# A nanobody interface with coenzyme PQQ synthesis protein D

An aspartate in a short loop, between a strand and a helix, marks the site on coenzyme PQQ synthesis protein D from Alphaproteobacteria where the starting nanobody sits. All structures and changes in binding described here are computed, and none has been checked by experiment.

Target sequence: MLSTDIPCLPRGVRLHHDRIRNAWVLLAPERAITLDAVGHAILNEVDGARSFGEITSVLADRYDAPQDQIQKDSAGFLDALRSRRFLDVSE

Starting nanobody: QLQLVESGGGLVQAGGSLRLSCTASGSAYSMGWFRQGPGKEREFVAVINKLGDATYYVDSVKGRFTISRDNAKNTLYLQMNSLKSEDTAVYYCAALVLGLIEPEYWGKGTRVTVSS

In silico complex, binder last:
Amino acid sequence: MLSTDIPCLPRGVRLHHDRIRNAWVLLAPERAITLDAVGHAILNEVDGARSFGEITSVLADRYDAPQDQIQKDSAGFLDALRSRRFLDVSE
Amino acid sequence: QLQLVESGGGLVQAGGSLRLSCTASGSAYSMGWFRQGPGKEREFVAVINKLGDATYYVDSVKGRFTISRDNAKNTLYLQMNSLKSEDTAVYYCAALVLGLIEPEYWGKGTRVTVSS
């Protein structure tokens, strides 16, 4: 994940709050994965328009956290979603 | 490669208490406990985030089990109170994929037997 990459949810993939489990889930047509609070916070900033660099700057400011830690954690998380085909990335 | 080593399992009477520990060879994000009873599939028990301020439990243990961690020692704990025979299982420590409730690394397990 590069700072200029623009992450987005693929067609048919959406963020959903499972009220029965009180958990955030990333839903696709035939599969789902459950997010923890960190995963939800990162994905909540993914809109298909902002770059990874812009997203991490917003997260670092909101949580008053070191920029390089936010970048590493977010990149690892978003790359994990990309490898599972729950995330697309454009240049 | 993250190594996880559980300890604290054993034989305990119903109604008793037991504390499990899991030492990680390095820092981890979210960590959790899973268990596998005789003839059953491995099931989720509890998870705690890196900061230790968010926890989640399977309904069958809620109010009886408490997950905690000590990040200075890279150690995860499970305090098990009011133990029942159905809690008999091999308990596994897990380190989760960042942001997901999905195990990435597993310990070898520690056996808990609850006698009635």

Numbering is sequential along each chain, without an antibody scheme, and residues belong to the binder unless labelled as the target's.

The loop aspartate, target Asp36, hydrogen-bonds to Ser30 and, backbone to backbone, to Gly99. Ile101 forms a similar backbone bond with target Thr34. Also in CDR3, the third binding loop, Leu98 and Leu100 meet hydrophobic target residues, while Glu102 makes a salt bridge with target Arg84. The starting nanobody serves as the working design until a superior one replaces it.

## The hydrophobic patch and target Asp73

With p.Tyr56Ala/p.Leu100Phe, the modelled interface deteriorates. Tyr56 has no stable contact, whereas Leu100 nestles among target Ile33, Phe77 and Leu81. The variant cannot be placed reliably; a rigid ring may fit this patch poorly, although neither mutation is tested alone.

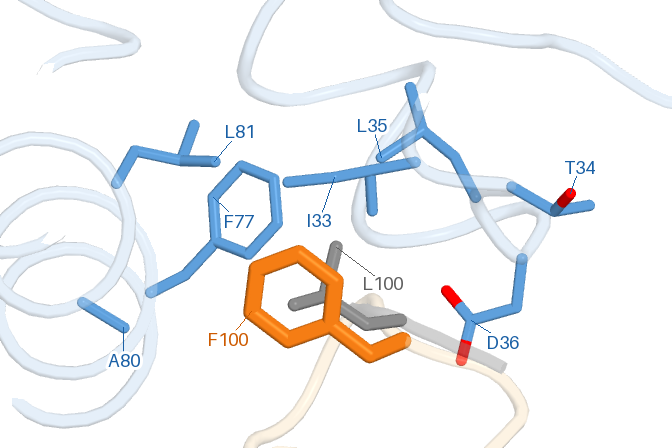
The p.Leu100Phe site near target Ile33, Phe77 and Leu81, with the old side chain gray, the new one orange and target residues blue. Throughout, dashed lines are the polar contacts of just the one model drawn; only those that persist from model to model count as bonds in the text.

The p.Tyr29Asp/p.Leu98Ala design gives a predicted loss. Tyr29 originally hydrogen-bonds to target Asp73, and Leu98 lies against target Asp73 and Phe77. No dependable binding mode emerges, perhaps because both replacements are shorter and one puts an acid near another.

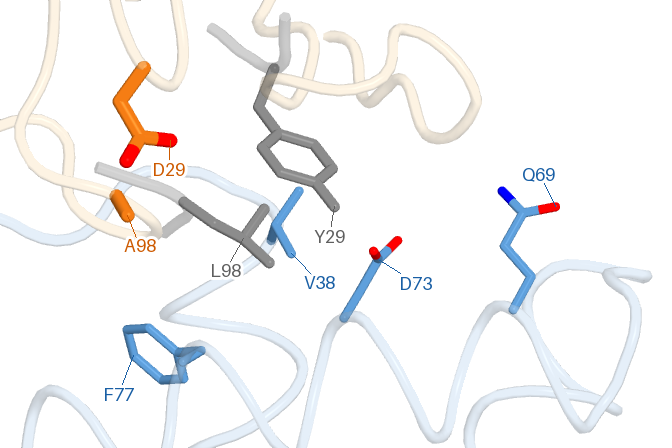
Mutations p.Tyr29Asp/p.Leu98Ala beside target Asp73 and Phe77.

Computed binding goes down with p.Ser30Lys/p.Leu98Pro/p.Gly99Asn. The mutations alter both hydrogen-bond partners of target Asp36 and leave the complex uncertain. Introducing proline while removing the adjacent glycine could distort CDR3.

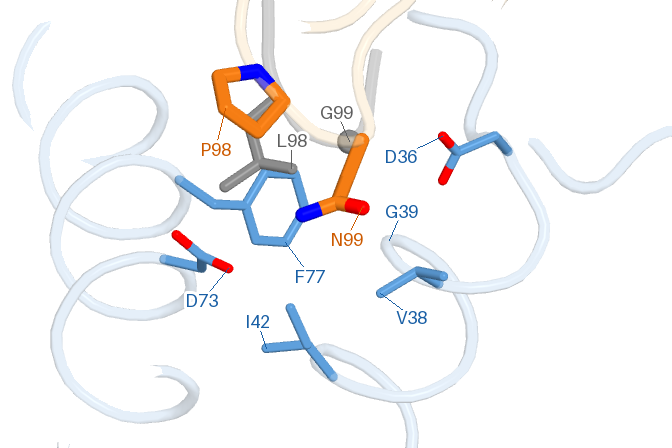
Mutations p.Leu98Pro/p.Gly99Asn near target Asp36, Asp73 and Phe77.

## The target strand and flanking helix

The p.Tyr29Asp/p.Lys50Arg/p.Ile101Leu design is inferior by the score. Lys50 has no consistent partner, but Tyr29 bonds to target Asp73 and Ile101 rests against target Thr34 and Asp36. Losing isoleucine's strand-favoring branch might weaken backbone pairing, though the variant's placement is too doubtful to tell.

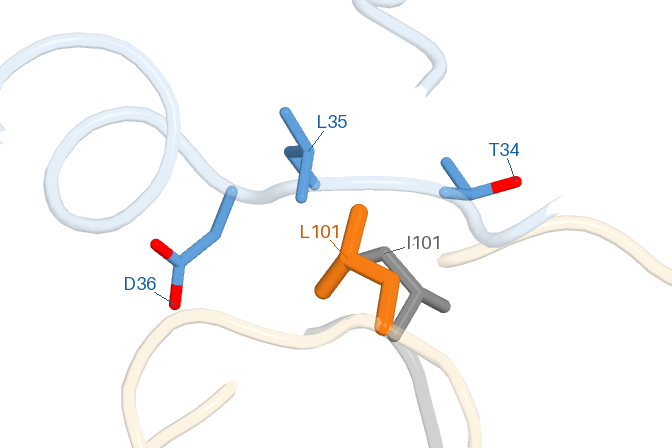
The p.Ile101Leu site alongside target Thr34, Leu35 and Asp36.

Combining p.Tyr29Glu/p.Ala54Gly/p.Val97Ser/p.Leu98Ile is predicted to be harmful. Ala54 lacks a stable contact and Val97 only grazes target Ala80 and Arg84, while Tyr29 and Leu98 both meet target Asp73. Without a trustworthy model of the variant, the cause remains open.

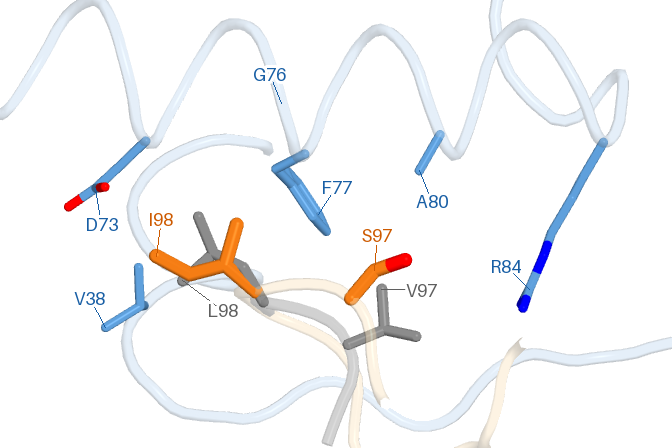
Mutations p.Val97Ser/p.Leu98Ile facing target Asp73, Phe77, Ala80 and Arg84.

For p.Tyr29His/p.Leu100Gln/p.Ile101Leu, the result is a predicted loss. The new contacts are unresolved. Glutamine would bring a polar amide into the hydrophobic patch occupied by Leu100, a plausible cost alongside the other changes.

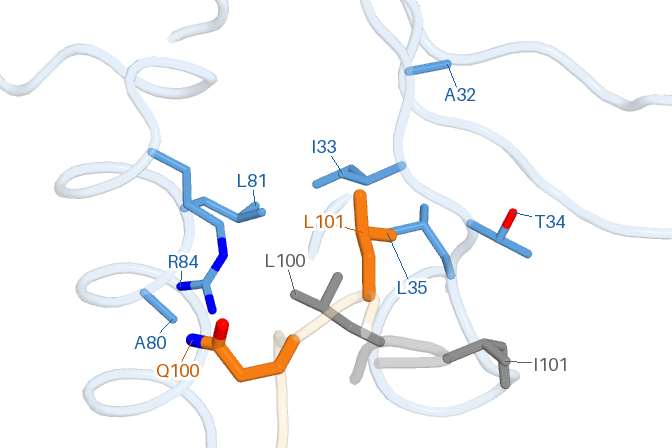
Mutations p.Leu100Gln/p.Ile101Leu overlaid on the working design's pose, near target Ile33, Thr34 and Leu81.

The modelled interface deteriorates with p.Tyr29His/p.Glu102Tyr, and the binder finds no clear orientation. Neutral tyrosine cannot reproduce the salt bridge to target Arg84, and histidine may not reach target Asp73 as Tyr29 does.

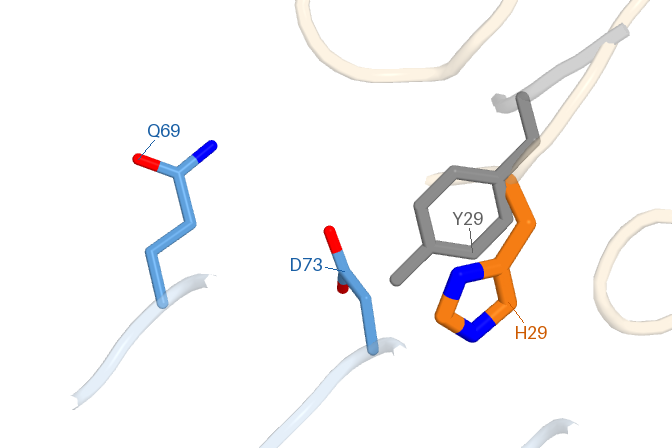
The p.Tyr29His site beside target Gln69 and Asp73.

On its own, the pair p.Val97Ser/p.Leu98Ile lowers computed binding. Added polarity and altered branching may disturb the fit along target Asp73, Phe77 and Ala80, but the new arrangement is uncertain.

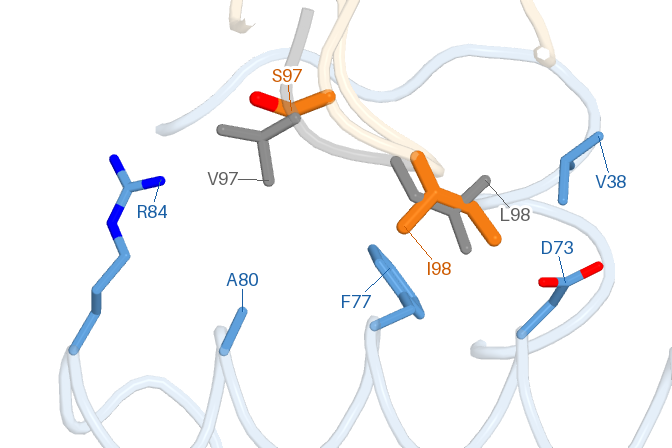
Mutations p.Val97Ser/p.Leu98Ile with target Val38, Asp73, Phe77 and Ala80.

## Polar contacts at target Asp36, Asp73 and Arg84

The single mutation p.Gly99Leu is predicted to be harmful. Gly99 approaches target Asp36 closely enough to bond through its backbone, and the leucine variant has no reliable placement. There is probably little room for a bulky side chain here.

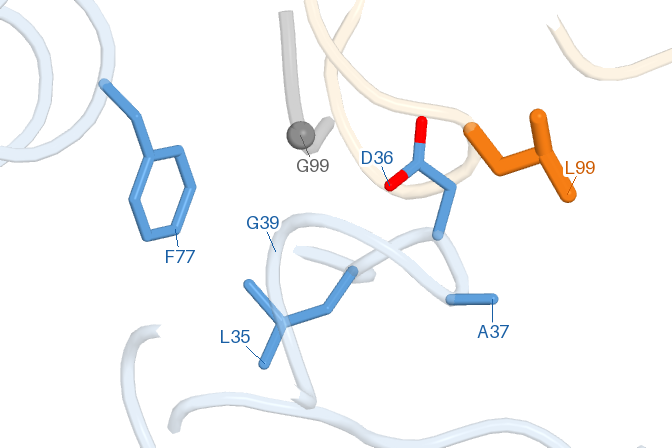
Mutation p.Gly99Leu overlaid on the working design's pose, near target Leu35, Asp36 and Gly39.

A predicted loss also follows p.Tyr29Leu. Leucine lacks a hydroxyl to offer target Asp73, and the complex becomes poorly defined. The starting arrangement thus appears to depend on the tyrosine's hydrogen bond, its ring, or both.

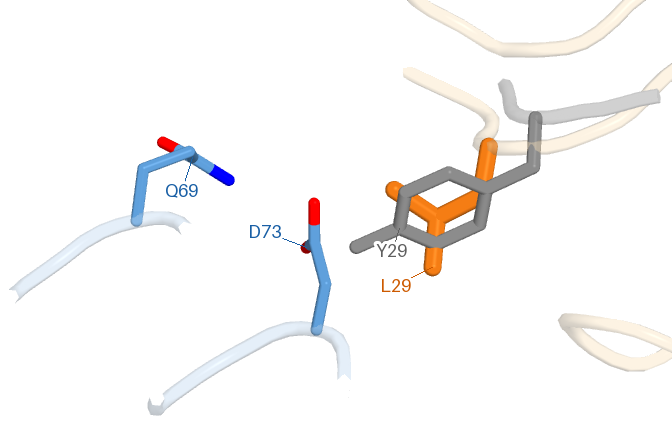
The p.Tyr29Leu site near target Gln69 and Asp73.

With p.Glu102Asp, computed binding goes down. The charge is preserved, yet no convincing complex forms, suggesting that the salt bridge to target Arg84 needs glutamate's extra reach. The working design is still the starting nanobody.

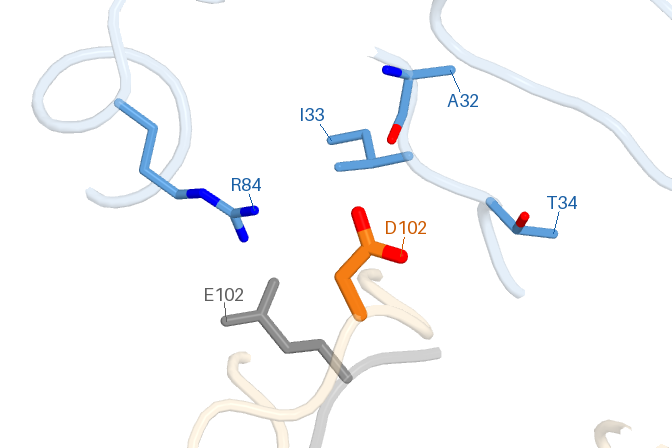
The p.Glu102Asp site with target Ile33, Thr34 and Arg84.

## The helical face around target Phe77 and Val38

With p.Val97Arg, the modelled interface improves, and this becomes the working design. Valine's faint contact with target Ala80 and Arg84 gives way to a positive charge near that same arginine, and Leu98 loses contact with target Phe77. These contacts do not explain the gain.

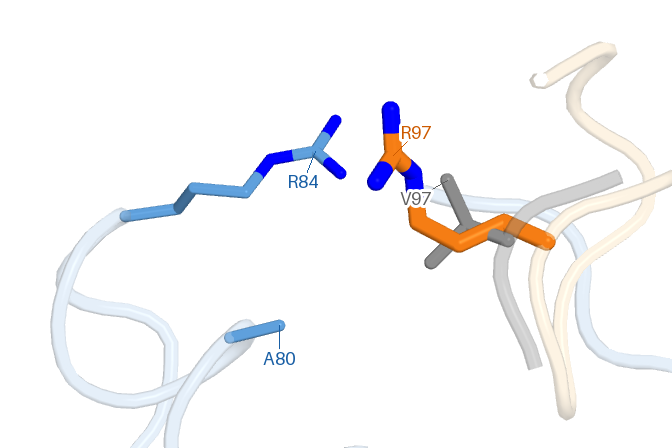
The p.Val97Arg site beside target Ala80 and Arg84.

Adding p.Leu98Tyr yields a predicted gain and is carried forward. Leucine at this stage meets only target Asp73, whereas tyrosine also reaches target Val38 and Phe77. The larger ring probably fills the space between the helices more completely.

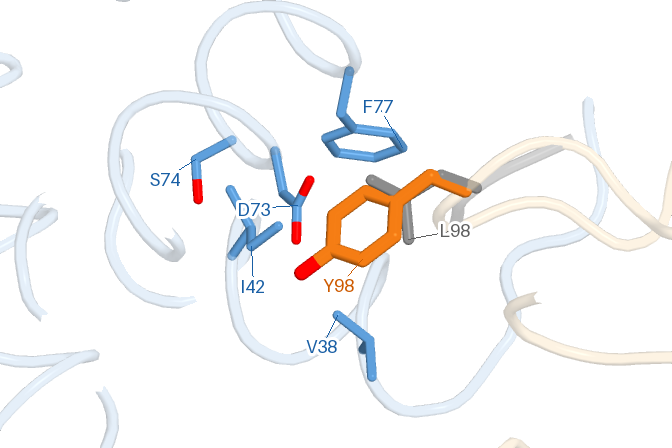
The p.Leu98Tyr site among target Val38, Asp73 and Phe77.

The p.Tyr29Asp/p.Gly52Phe/p.Tyr98Ile design is superior by the score and becomes the working design. The binder shifts, and Phe52, replacing a glycine with no stable contact, settles against target Val38, Tyr63, Ala65 and Ile70. Asn49 gains a hydrogen bond to target Asp36 and contact with target Val38, while Lys50 forms a salt bridge with target Asp73. Position 29 gives up its bond to target Asp73, and Ile98 keeps target Asp73 and Phe77 but not Val38. The new hydrophobic contacts may outweigh these losses, although no mutation can be credited individually.

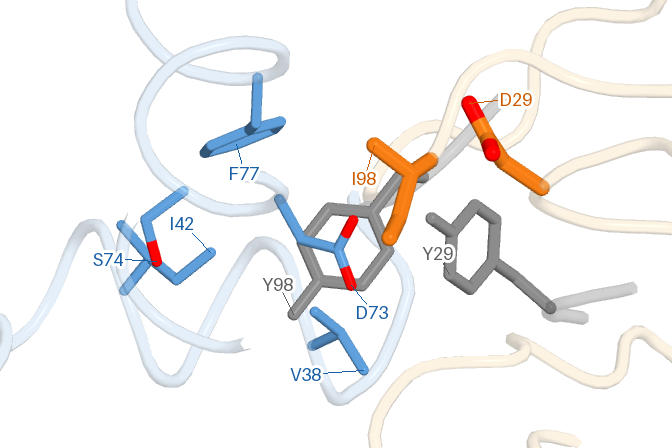
Mutations p.Tyr29Asp/p.Tyr98Ile near target Val38, Asp73 and Phe77.

## The target loop and the interface rim

Computed binding goes up with p.Ser30Ala/p.Arg97Val, and both mutations are kept. Ser30 by now only brushes target Asp36, and alanine has no steady partner. Arg97 lies against target Ala80, whereas valine just skims target Ala80 and Arg84. Val47 gains contact with target Asp36, but the Lys50 salt bridge disappears, Leu51 leaves target Val38, and Asp29 approaches the like-charged target Asp73. This mixed exchange offers no clear explanation.

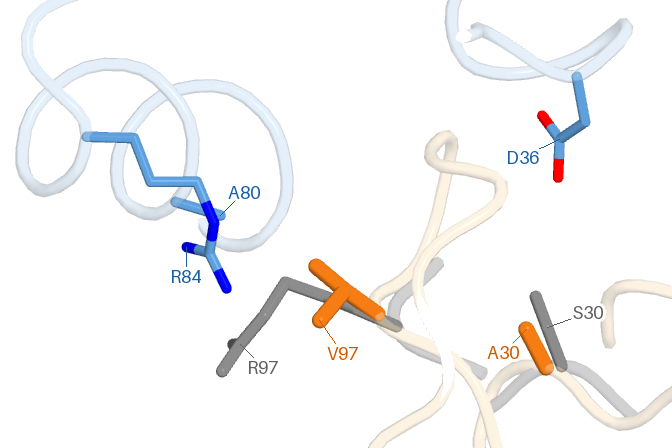
Mutations p.Ser30Ala/p.Arg97Val with target Asp36, Ala80 and Arg84.

The p.Val47Tyr/p.Asn49Trp/p.Leu100Val/p.Ile101Asn design produces a large predicted loss and is discarded. Its binding mode is undetermined. Bulky rings replace Val47 and Asn49 next to target Asp36, valine shortens the reach toward target Ile33, Phe77 and Leu81, and asparagine replaces a nonpolar contact with target Thr34. Crowding and lost packing could both contribute.

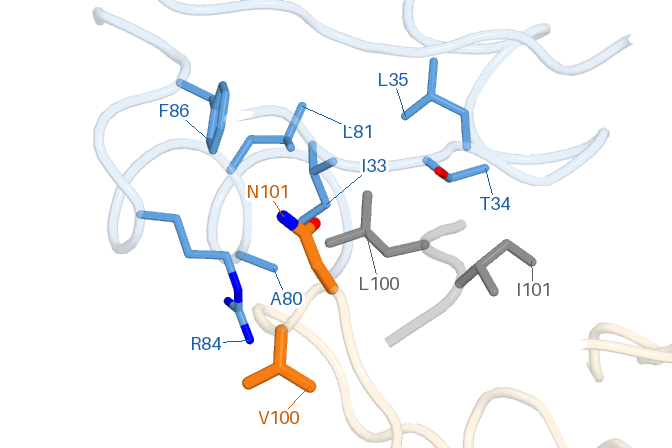
Mutations p.Leu100Val/p.Ile101Asn overlaid on the working design's pose, near target Ile33, Thr34 and Leu81.

Together, p.Asp53Ser/p.Ala54Ser/p.Val97Arg/p.Glu104Leu are predicted to be helpful and are retained. Positions 53 and 104 have no stable contact before or after. Ser54 extends a light touch on target Val38 to target Ala37, and Arg97 again approaches target Arg84. Leu51 and Phe52 gain packing against target Val38, and Phe52 exchanges target Ala65 for target Ile42. Meanwhile, Tyr56 loses a hydrogen bond to the backbone of target Asn22, and Ile98 leaves target Phe77. Repacking or reduced negative charge may account for the gain, but the effects are not separated.

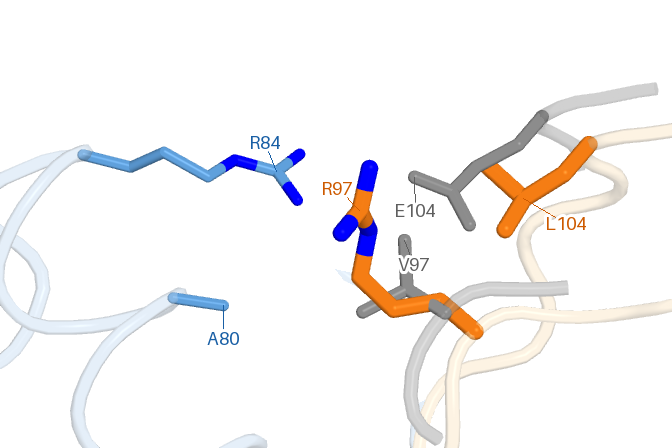
Mutations p.Val97Arg/p.Glu104Leu, shown with target Ala80 and Arg84.

## The whole interface

This last design is the best overall, far superior to the start by the score, with a confidently predicted interface.

Final nanobody: QLQLVESGGGLVQAGGSLRLSCTASGSADAMGWFRQGPGKEREFVAVINKLFSSTYYVDSVKGRFTISRDNAKNTLYLQMNSLKSEDTAVYYCAALRIGLIEPLYWGKGTRVTVSS

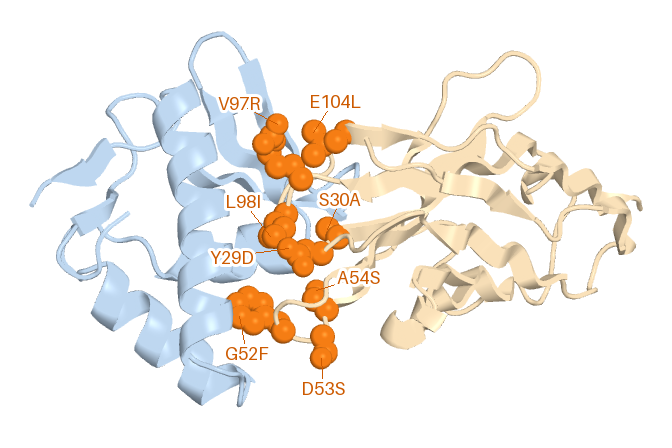
The final complex, with the target pale blue, the binder pale orange and side chains that differ from the start as orange spheres.

The predictions favor an intact CDR3 core: Gly99 and β-branched Ile101 for backbone bonds to target Asp36 and Thr34, Leu100 for the hydrophobic patch of target Ile33, Phe77 and Leu81, and the long acid Glu102 for target Arg84. Every design altering this core fares worse, although only bulk at position 99 and shortening at position 102 are tested alone.

The best model adds a second hydrophobic anchor, with aromatic Phe52 against target Val38, Ile42, Leu59, Tyr63 and Ile70, and Leu51 alongside. Val47, Tyr56 and the hydrogen-bonding Asn49 surround target Asp36, while binder Asp59 bonds to target Asn22.

Other preferences depend on context. Tyr29 matters in the starting arrangement but appears dispensable once the binder shifts. Position 98 carries a sizeable hydrophobic or aromatic side chain in every improved design, and Arg97 is favored without an evident contact to explain it. The predictions argue against crowding the target loop, shortening the salt-bridging acid, or placing polar side chains at binder positions 100 and 101.